# A nanobody against a tail fiber assembly protein

The target was a tail fiber assembly protein from Enterobacteriaceae.

Target sequence: MEISESEWKTLINAQSVTKMITCGENGHPVIVDRPSPTPEQLALINDEKKSALIAEATNVIAPLQDAVDLGMATDDETKLLLAWKKYRVLLMRVNVVKPEWPMHPNK

Starting nanobody, numbered sequentially along the chain: QVQLQESGGGLVQAGGSLRLSCVASGRGFFYSMRVWFRQAPGKERKFVAAIDLDIIQYAESVKGRFTISRDNAKNTVHLQMNSLKPEDTAVYYCHSLNFYIGREYWGKGTQVTVSS

Structure prediction before any mutation:
């Protein structure tokens, strides 16, 4: 009796940063509070988030920069490039101990 | 950047054992759910085992034969596979789901082949 990746993802959708699933006394799943990270652990989590967001921004910037470099960028692509570059600069300045996350350009 | 790297796969005879390892590069993985999946040729990937903090879950087909464990100091998850059967033959993938950053990561996979 094997569970597919998609079935597994359905089962874990009740979990979050504050909730996790554990086995109850009779073997049935129950939802409990997830232990909070320590300040040191939270700084490490924030550092990984910062790195992931910088990587995302870099992936978005690369083709927009290519379009500008080739003289093929639309006005909208040029504006988007500037927004993503500003976002990446602000991300690099985020203090992982007390983060202030810049607004994501697509939101 | 987070990279996951599996090791420990190989060829083993039925009834034998293998120990897979998955090392994560990065920080904050103490709060990720770590999962093993496997994929036989021509099949979809299927769940094998998961560990989230102290909570462990197994697919029914491997329960009692496989043991998942976690070494948070080394950012490593292990899968001890005992009493291996030919139907355990697959590529085994390490997977990490980090609820704090909303991202999942996959390893490249390691081949496990169980001969009769």
């Amino acid at each position: 009796m094997e569970i597919s990746e998609s079935e597994w993802k359905t089962l874990i959708n009740a979990q979050s940063v504050t909730k996790m699933i554990t086995c109850g006394e009779n073997g049935h799943p129950v939802i409990v509070d997830r232990p909070s990270p320590t300040p040191e652990q939270l700084a490490l989590i924030n550092d990984e988030k910062k790195s992931a967001l910088i990587a995302e921004a870099t992936n978005v910037i690369a083709p927009l920069q290519d379009a500008v470099d080739l003289g093929m960028a639309t006005d909208d692509e040029t504006k988007l490039l500037l927004a993503w570059k500003k976002y990446r600069v602000l991300l690099m300045r985020v203090n992982v101990v007390k983060p202030e996350w810049p607004m994501h350009p697509n939101k | 950047q987070v990279q996951l790297q599996e090791s420990g796969g190989g060829l083993v005879q039925a009834g034998g054992s293998l120990r897979l390892s998955c090392v994560a590069s990065g920080r904050g993985f103490f709060y990720s759910m770590r999962v093993w999946f496997r994929q036989a040729p021509g099949k979809e990937r299927k769940f094998v085992a998961a560990i989230d903090l102290d909570i462990i879950q197994y697919a029914e087909s491997v329960k009692g034969r496989f043991t998942i464990s976690r070494d948070n100091a080394k950012n490593t998850v292990h899968l001890q596979m005992n009493s291996l059967k030919p139907e355990d033959t697959a590529v085994y993938y390490c997977h990490s789901l980090n609820f704090y950053i909303g991202r999942e990561y996959w390893g490249k996979g390691t081949q496990v082949t169980v001969s009769s």

Nothing was tested at the bench, so every structure and every effect on binding is a model's prediction.

## The three CDR loops

The binder was first altered by Y31→T in CDR1, and its predicted grip stayed about as it was. The tyrosine had packed against target R34, P37 and I45 and hydrogen-bonded to the backbone of P35. In a shifted pose, threonine kept I45 and bonded to target E48 through both backbone and side chain. One set of contacts apparently paid for the other, and the starting design remained the parent sequence.

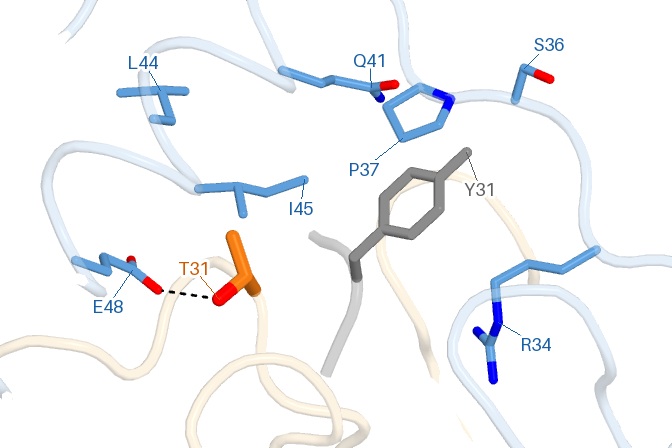
Y31→T near target R34, P37, I45 and E48, with the old side chain gray, the new one orange and target residues blue. Throughout, dashed lines are the polar contacts of just the one model drawn; the text follows the consensus of the predictions, so the two can differ.

D52→K in CDR2 likely made a looser binder than the parent sequence. The aspartate had packed on target M20 and formed a salt bridge with R34. The variant could not be placed with confidence, plausibly because lysine set one positive charge against another.

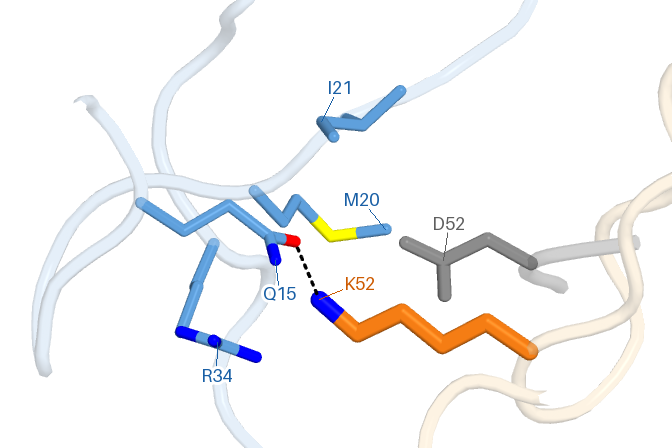
D52→K beside target M20 and R34.

Against the target, the CDR3 variant F99→S was predicted to perform worse than the parent sequence. Phenylalanine had lain across target Q15, S16, V17 and R34, and with serine no reliable pose emerged. A small polar side chain may have offered this patch too little nonpolar surface.

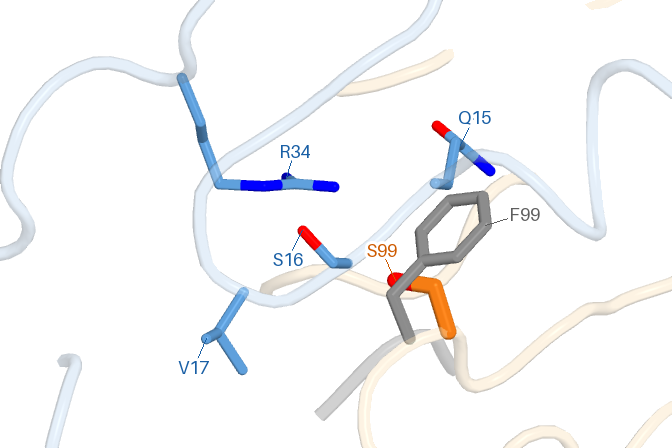
F99→S near target Q15, S16, V17 and R34.

Adding F30→R and Y31→T together was expected to tighten binding. The pose shifted, and binder position 30 left target Q41 and I45 for L44 and E48, bonding to E48 through its backbone. Binder T31 packed on target L44, I45 and E48 and again bonded to E48, although binder R27 lost its salt bridge to target D47. Since Y31→T alone had been neutral, the gain seemed to need the arginine, a reasonable match for this acidic helix. This design became the parent sequence.

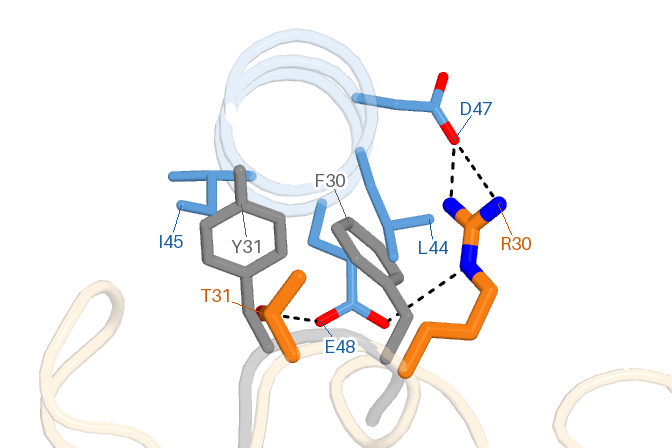
F30→R and Y31→T near target L44, I45, D47 and E48, with the old binder laid onto the new pose.

The pairing of T31→S with D52→Y probably brought a large loss in affinity, and its pose was uncertain. Serine lacked the methyl group of a threonine that had packed on target L44 and I45, while tyrosine could not form the salt bridge to target R34. Either could have been responsible.

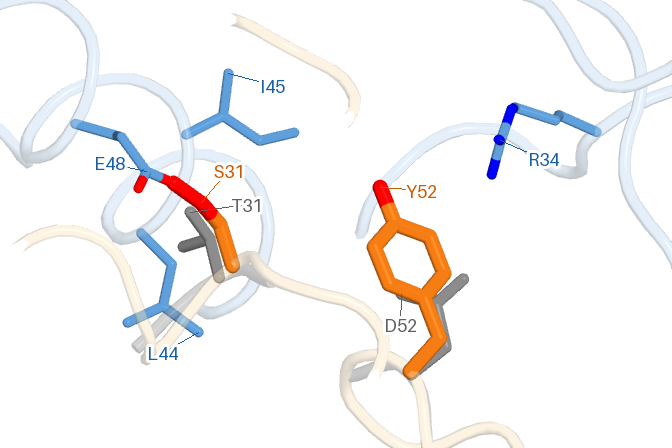
T31→S and D52→Y near target R34, L44, I45 and E48.

Under T31→P, I101→F and R103→K, predicted affinity fell sharply and no trustworthy complex formed. The two CDR3 residues had met only target A52, whereas binder T31 had bonded to target E48. Proline has neither a hydroxyl nor a backbone NH, making it a plausible but unproven cause.

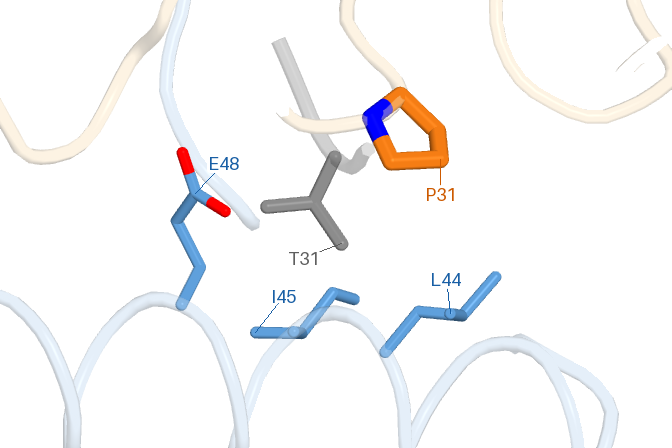
T31→P beside target L44, I45 and E48.

The binder was next altered by S32→Y in CDR1 with L53→R and Y58→F in CDR2, and its modelled grip was greatly loosened. Of the three original residues, only the leucine had packed appreciably, against target Q41. An arginine there might have been repelled by target R34, but without a dependable pose the cause stayed open.

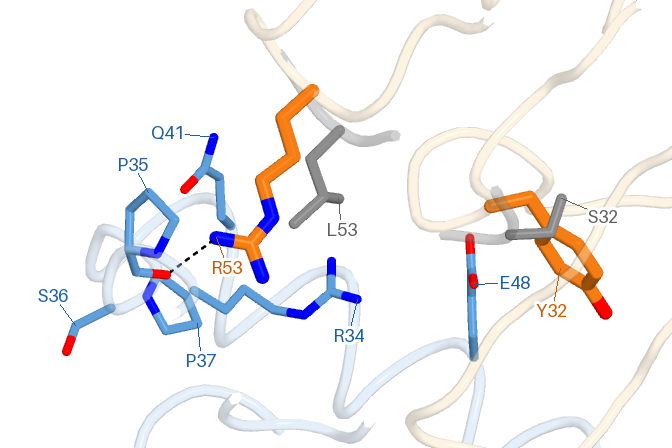
S32→Y and L53→R near target R34, P35, P37 and Q41.

## CDR3 and the start of CDR1

F99→P likely made a tighter binder than the parent sequence. The phenylalanine had been touching target Q15, S16 and R34, whereas proline sat on S16 and V17. Elsewhere, binder F37 gained target I12 and binder Q57 bonded to target T22, while binder F47 left target I3. Unlike serine, proline offered a nonpolar ring and a constrained backbone, which may have helped seat CDR3. The mutation was carried forward.

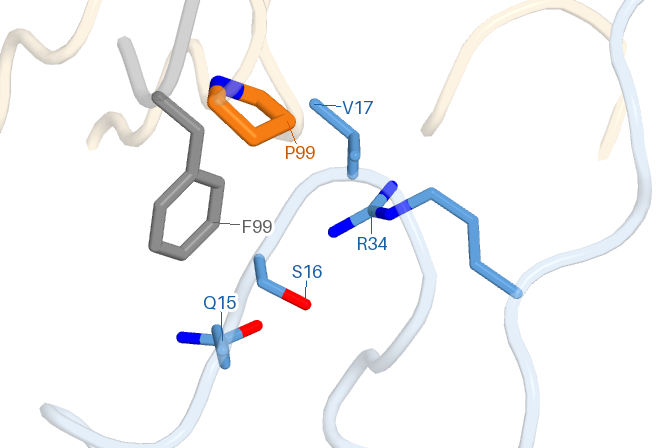
F99→P near target Q15, S16, V17 and R34.

The R103→L variant was predicted to perform worse against the target than the parent sequence. Arginine had only grazed target A52, and leucine made no lasting contact, although binder I101 now reached A52. The contacts did not explain the loss.

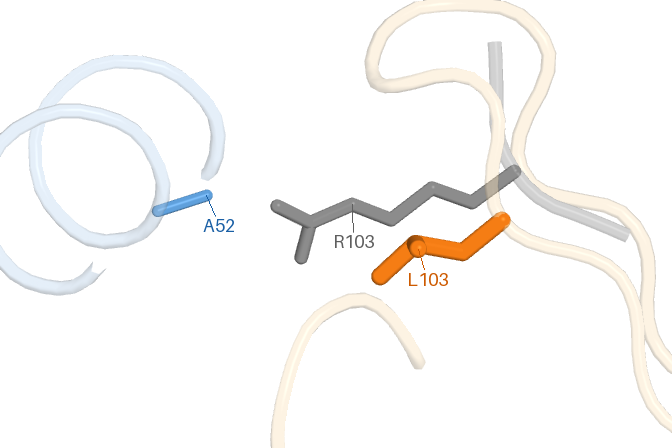
R103→L near target A52.

Adding G28→A, T31→L and R103→L was expected to make binding much weaker, and the model found no convincing pose. Leucine at binder position 31 could not supply threonine's side-chain hydrogen bond to target E48, and alanine may have restricted the loop where glycine had brushed that same residue. Their effects could not be separated from that of R103→L.

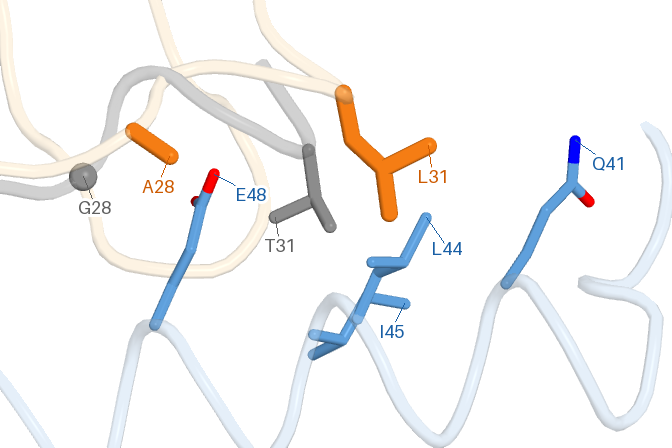
G28→A and T31→L near target L44, I45 and E48.

The combination of R27→P, F29→N and R103→L probably brought a gain in affinity. Proline kept the arginine's contact with target A52 but not S51, asparagine preserved a backbone hydrogen bond to target E48, and leucine stayed clear of the target. Because R103→L alone had been unfavorable, the benefit presumably involved the CDR1 mutations, perhaps through the loop's shape. All three entered the parent sequence.

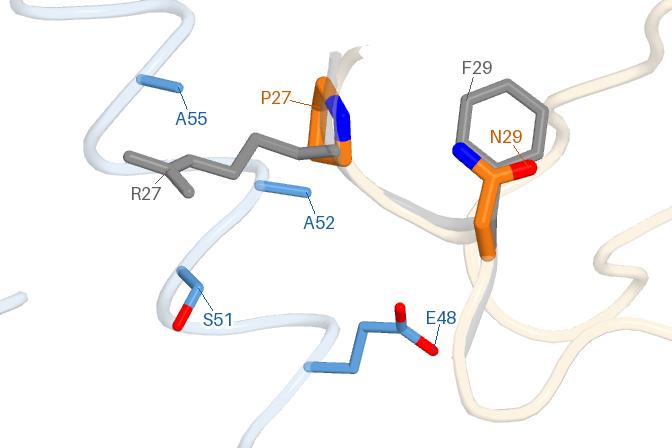
R27→P and F29→N near target E48, S51 and A52.

Under G28→K and P99→Y, computed affinity dropped steeply. Binder G28 had been bonding to target E48 through its backbone, but lysine scarcely reached it, and binder N29 lost its bond too. Tyrosine took up the former phenylalanine's contacts with target Q15, S16 and R34 and gave up V17. Both loops were disturbed, so neither mutation could be blamed alone.

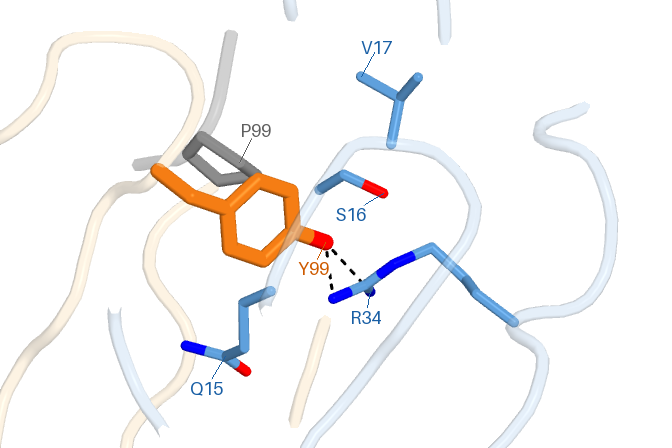
P99→Y near target Q15, S16, V17 and R34.

The binder was then altered by P27→R and G28→A, and its predicted grip was much loosened. Position 27 moved from target A52 to S51, and the backbone bonds from binder positions 28 and 29 to target E48 both vanished. Glycine may have allowed a turn that other residues adopted poorly, though the loss of proline could also have mattered.

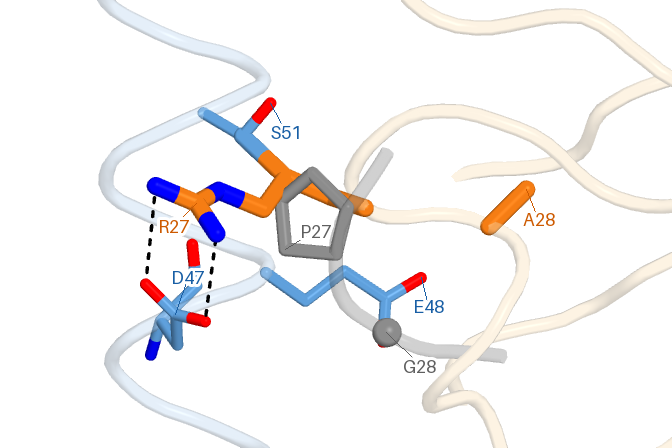
P27→R and G28→A near target D47, E48 and S51, with the old binder laid onto the new pose.

## CDR1, CDR2 and the surrounding contacts

T31→D, D54→E and P99→L likely made a far looser binder than the parent sequence, with no well-defined pose. Aspartate would have put a negative charge where threonine had bonded to target E48. The other mutations put at risk a CDR2 hydrogen bond to target Q41 and the proline's fit on target S16 and V17.

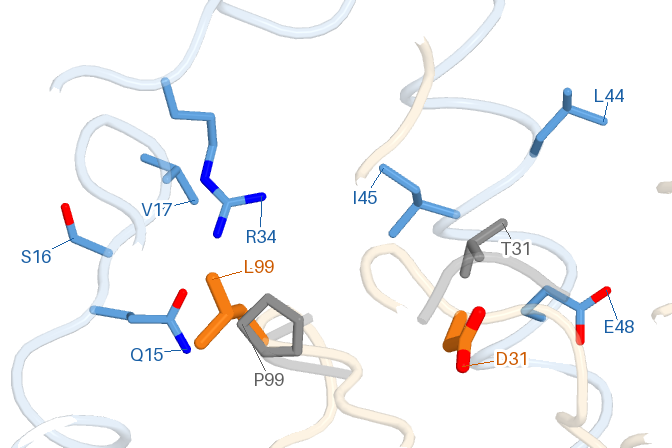
T31→D and P99→L near target S16, V17, I45 and E48.

The design with R30→W and D52→S was predicted to perform far worse than the parent sequence and could not be docked reliably. By then binder R30 had paired with target D47, and binder D52 still paired with target R34. Neutral replacements removed both salt bridges at once, a likely reason for the loss.

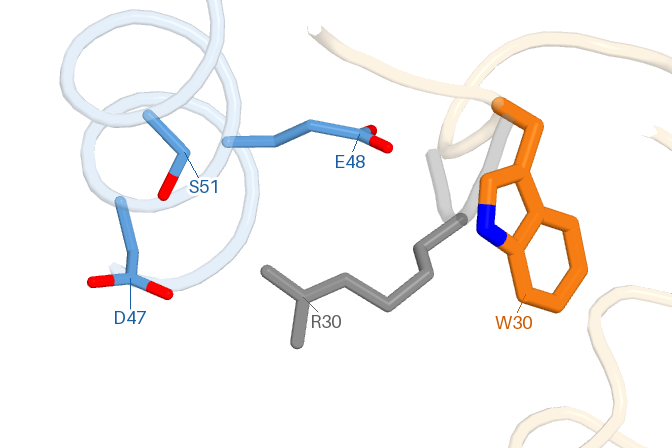
R30→W near target D47, E48 and S51, with the variant laid onto the earlier design's pose.

Adding A59→Q in CDR2 was expected to make little difference to binding. Alanine had hardly met target C23, whereas glutamine packed on C23 and G27, and binder K46 regained a salt bridge to target E2. These extra contacts apparently added little, and the mutation was not kept.

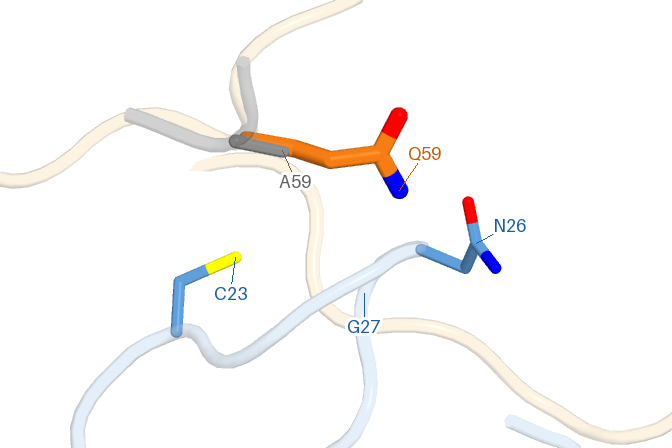
A59→Q beside target C23, N26 and G27.

## CDR3 and its neighboring loops

N98→E probably cost a great deal of affinity. The CDR3 asparagine had hydrogen-bonded to target E48, whereas glutamate held no steady contact, and binder T31 lost both its bonds to E48. Replacing a hydrogen-bond donor with a like charge seemed to have disrupted the network around that residue.

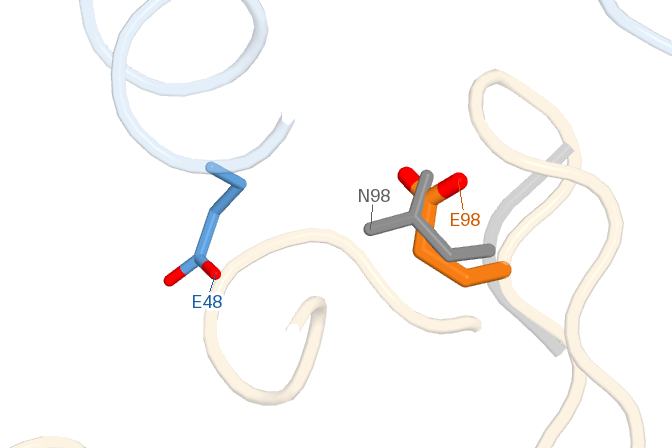
N98→E near target E48.

Under P27→A, I55→V and P99→E, predicted affinity moved far downward and the pose shifted. Alanine lost target A52, valine traded target P35 for M20, and glutamate only skimmed target I12, Q15 and S16. New framework contacts with target E2, E5 and W8 evidently did not compensate.

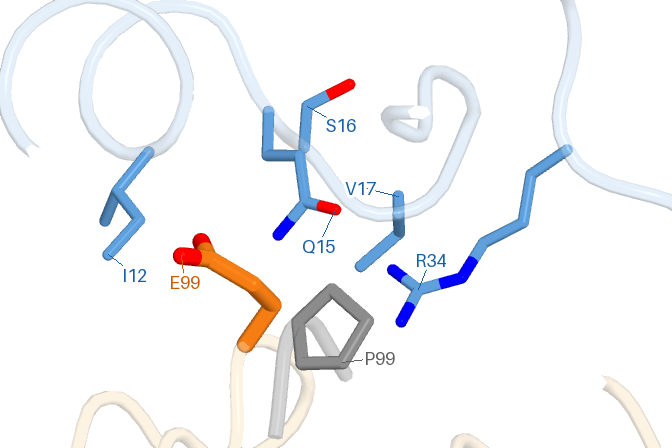
P99→E near target I12, Q15, S16 and V17.

The binder was altered by N29→F, R30→P and L97→Y, and its modelled grip was loosened. Positions 29 and 30 lost their backbone bonds to target E48, and the salt bridge to target D47 disappeared. In CDR3, tyrosine kept the leucine's contact with target Q15, bonded to its backbone and reached S16. The CDR1 losses seemingly outweighed these additions, and the parent sequence stood.

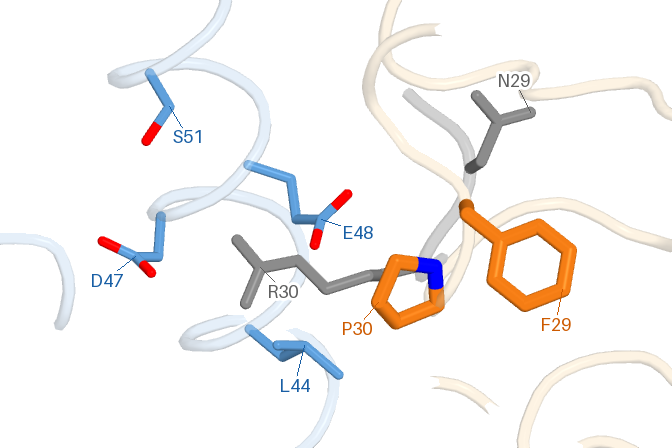
N29→F and R30→P near target L44, D47, E48 and S51.

## What the target wants from a binder

The best design carried R27→P, F29→N, F30→R, Y31→T, F99→P and R103→L. It was predicted to bind far better than the starting nanobody, although its interface was modelled with only moderate confidence.

Final sequence: QVQLQESGGGLVQAGGSLRLSCVASGPGNRTSMRVWFRQAPGKERKFVAAIDLDIIQYAESVKGRFTISRDNAKNTVHLQMNSLKPEDTAVYYCHSLNPYIGLEYWGKGTQVTVSS

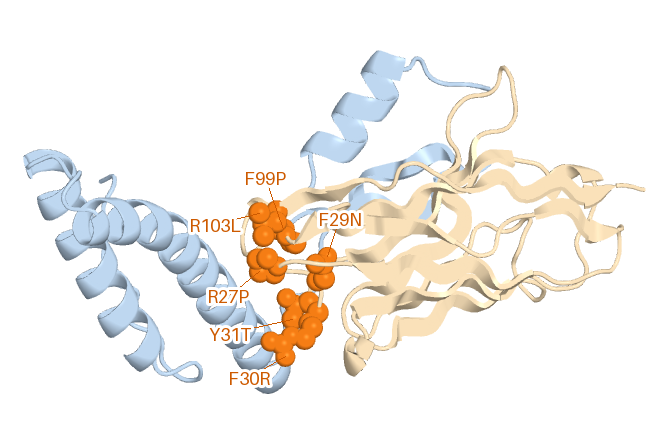
The whole final complex, with the target pale blue, the binder pale orange and side chains that differ from the start as orange spheres.

The predictions favored surrounding target E48 with hydrogen bonds, from the backbone of binder residues 28 to 31 and the side chains of T31 and N98. In CDR1 they favored proline at 27, glycine at 28, asparagine at 29 and threonine at 31, which also packed on target L44 and I45, although these preferences rested on combined mutations. They also favored complementary charges, with binder R30 facing target D47 and binder D52 facing target R34.

Proline was the preferred residue at binder position 99, against target S16 and V17. Binder Y100 on target V17, P37 and I45, and framework F37 and F47 around target I21, supplied aromatic packing that was never varied. Binder L103 came along with an improved design but was unfavorable alone.

The predictions argued against a positive charge at binder position 52, a negative charge at 98 and serine at 99. Designs that removed glycine 28 or broke the bonds to target E48 also fared poorly, even when they gained contacts elsewhere.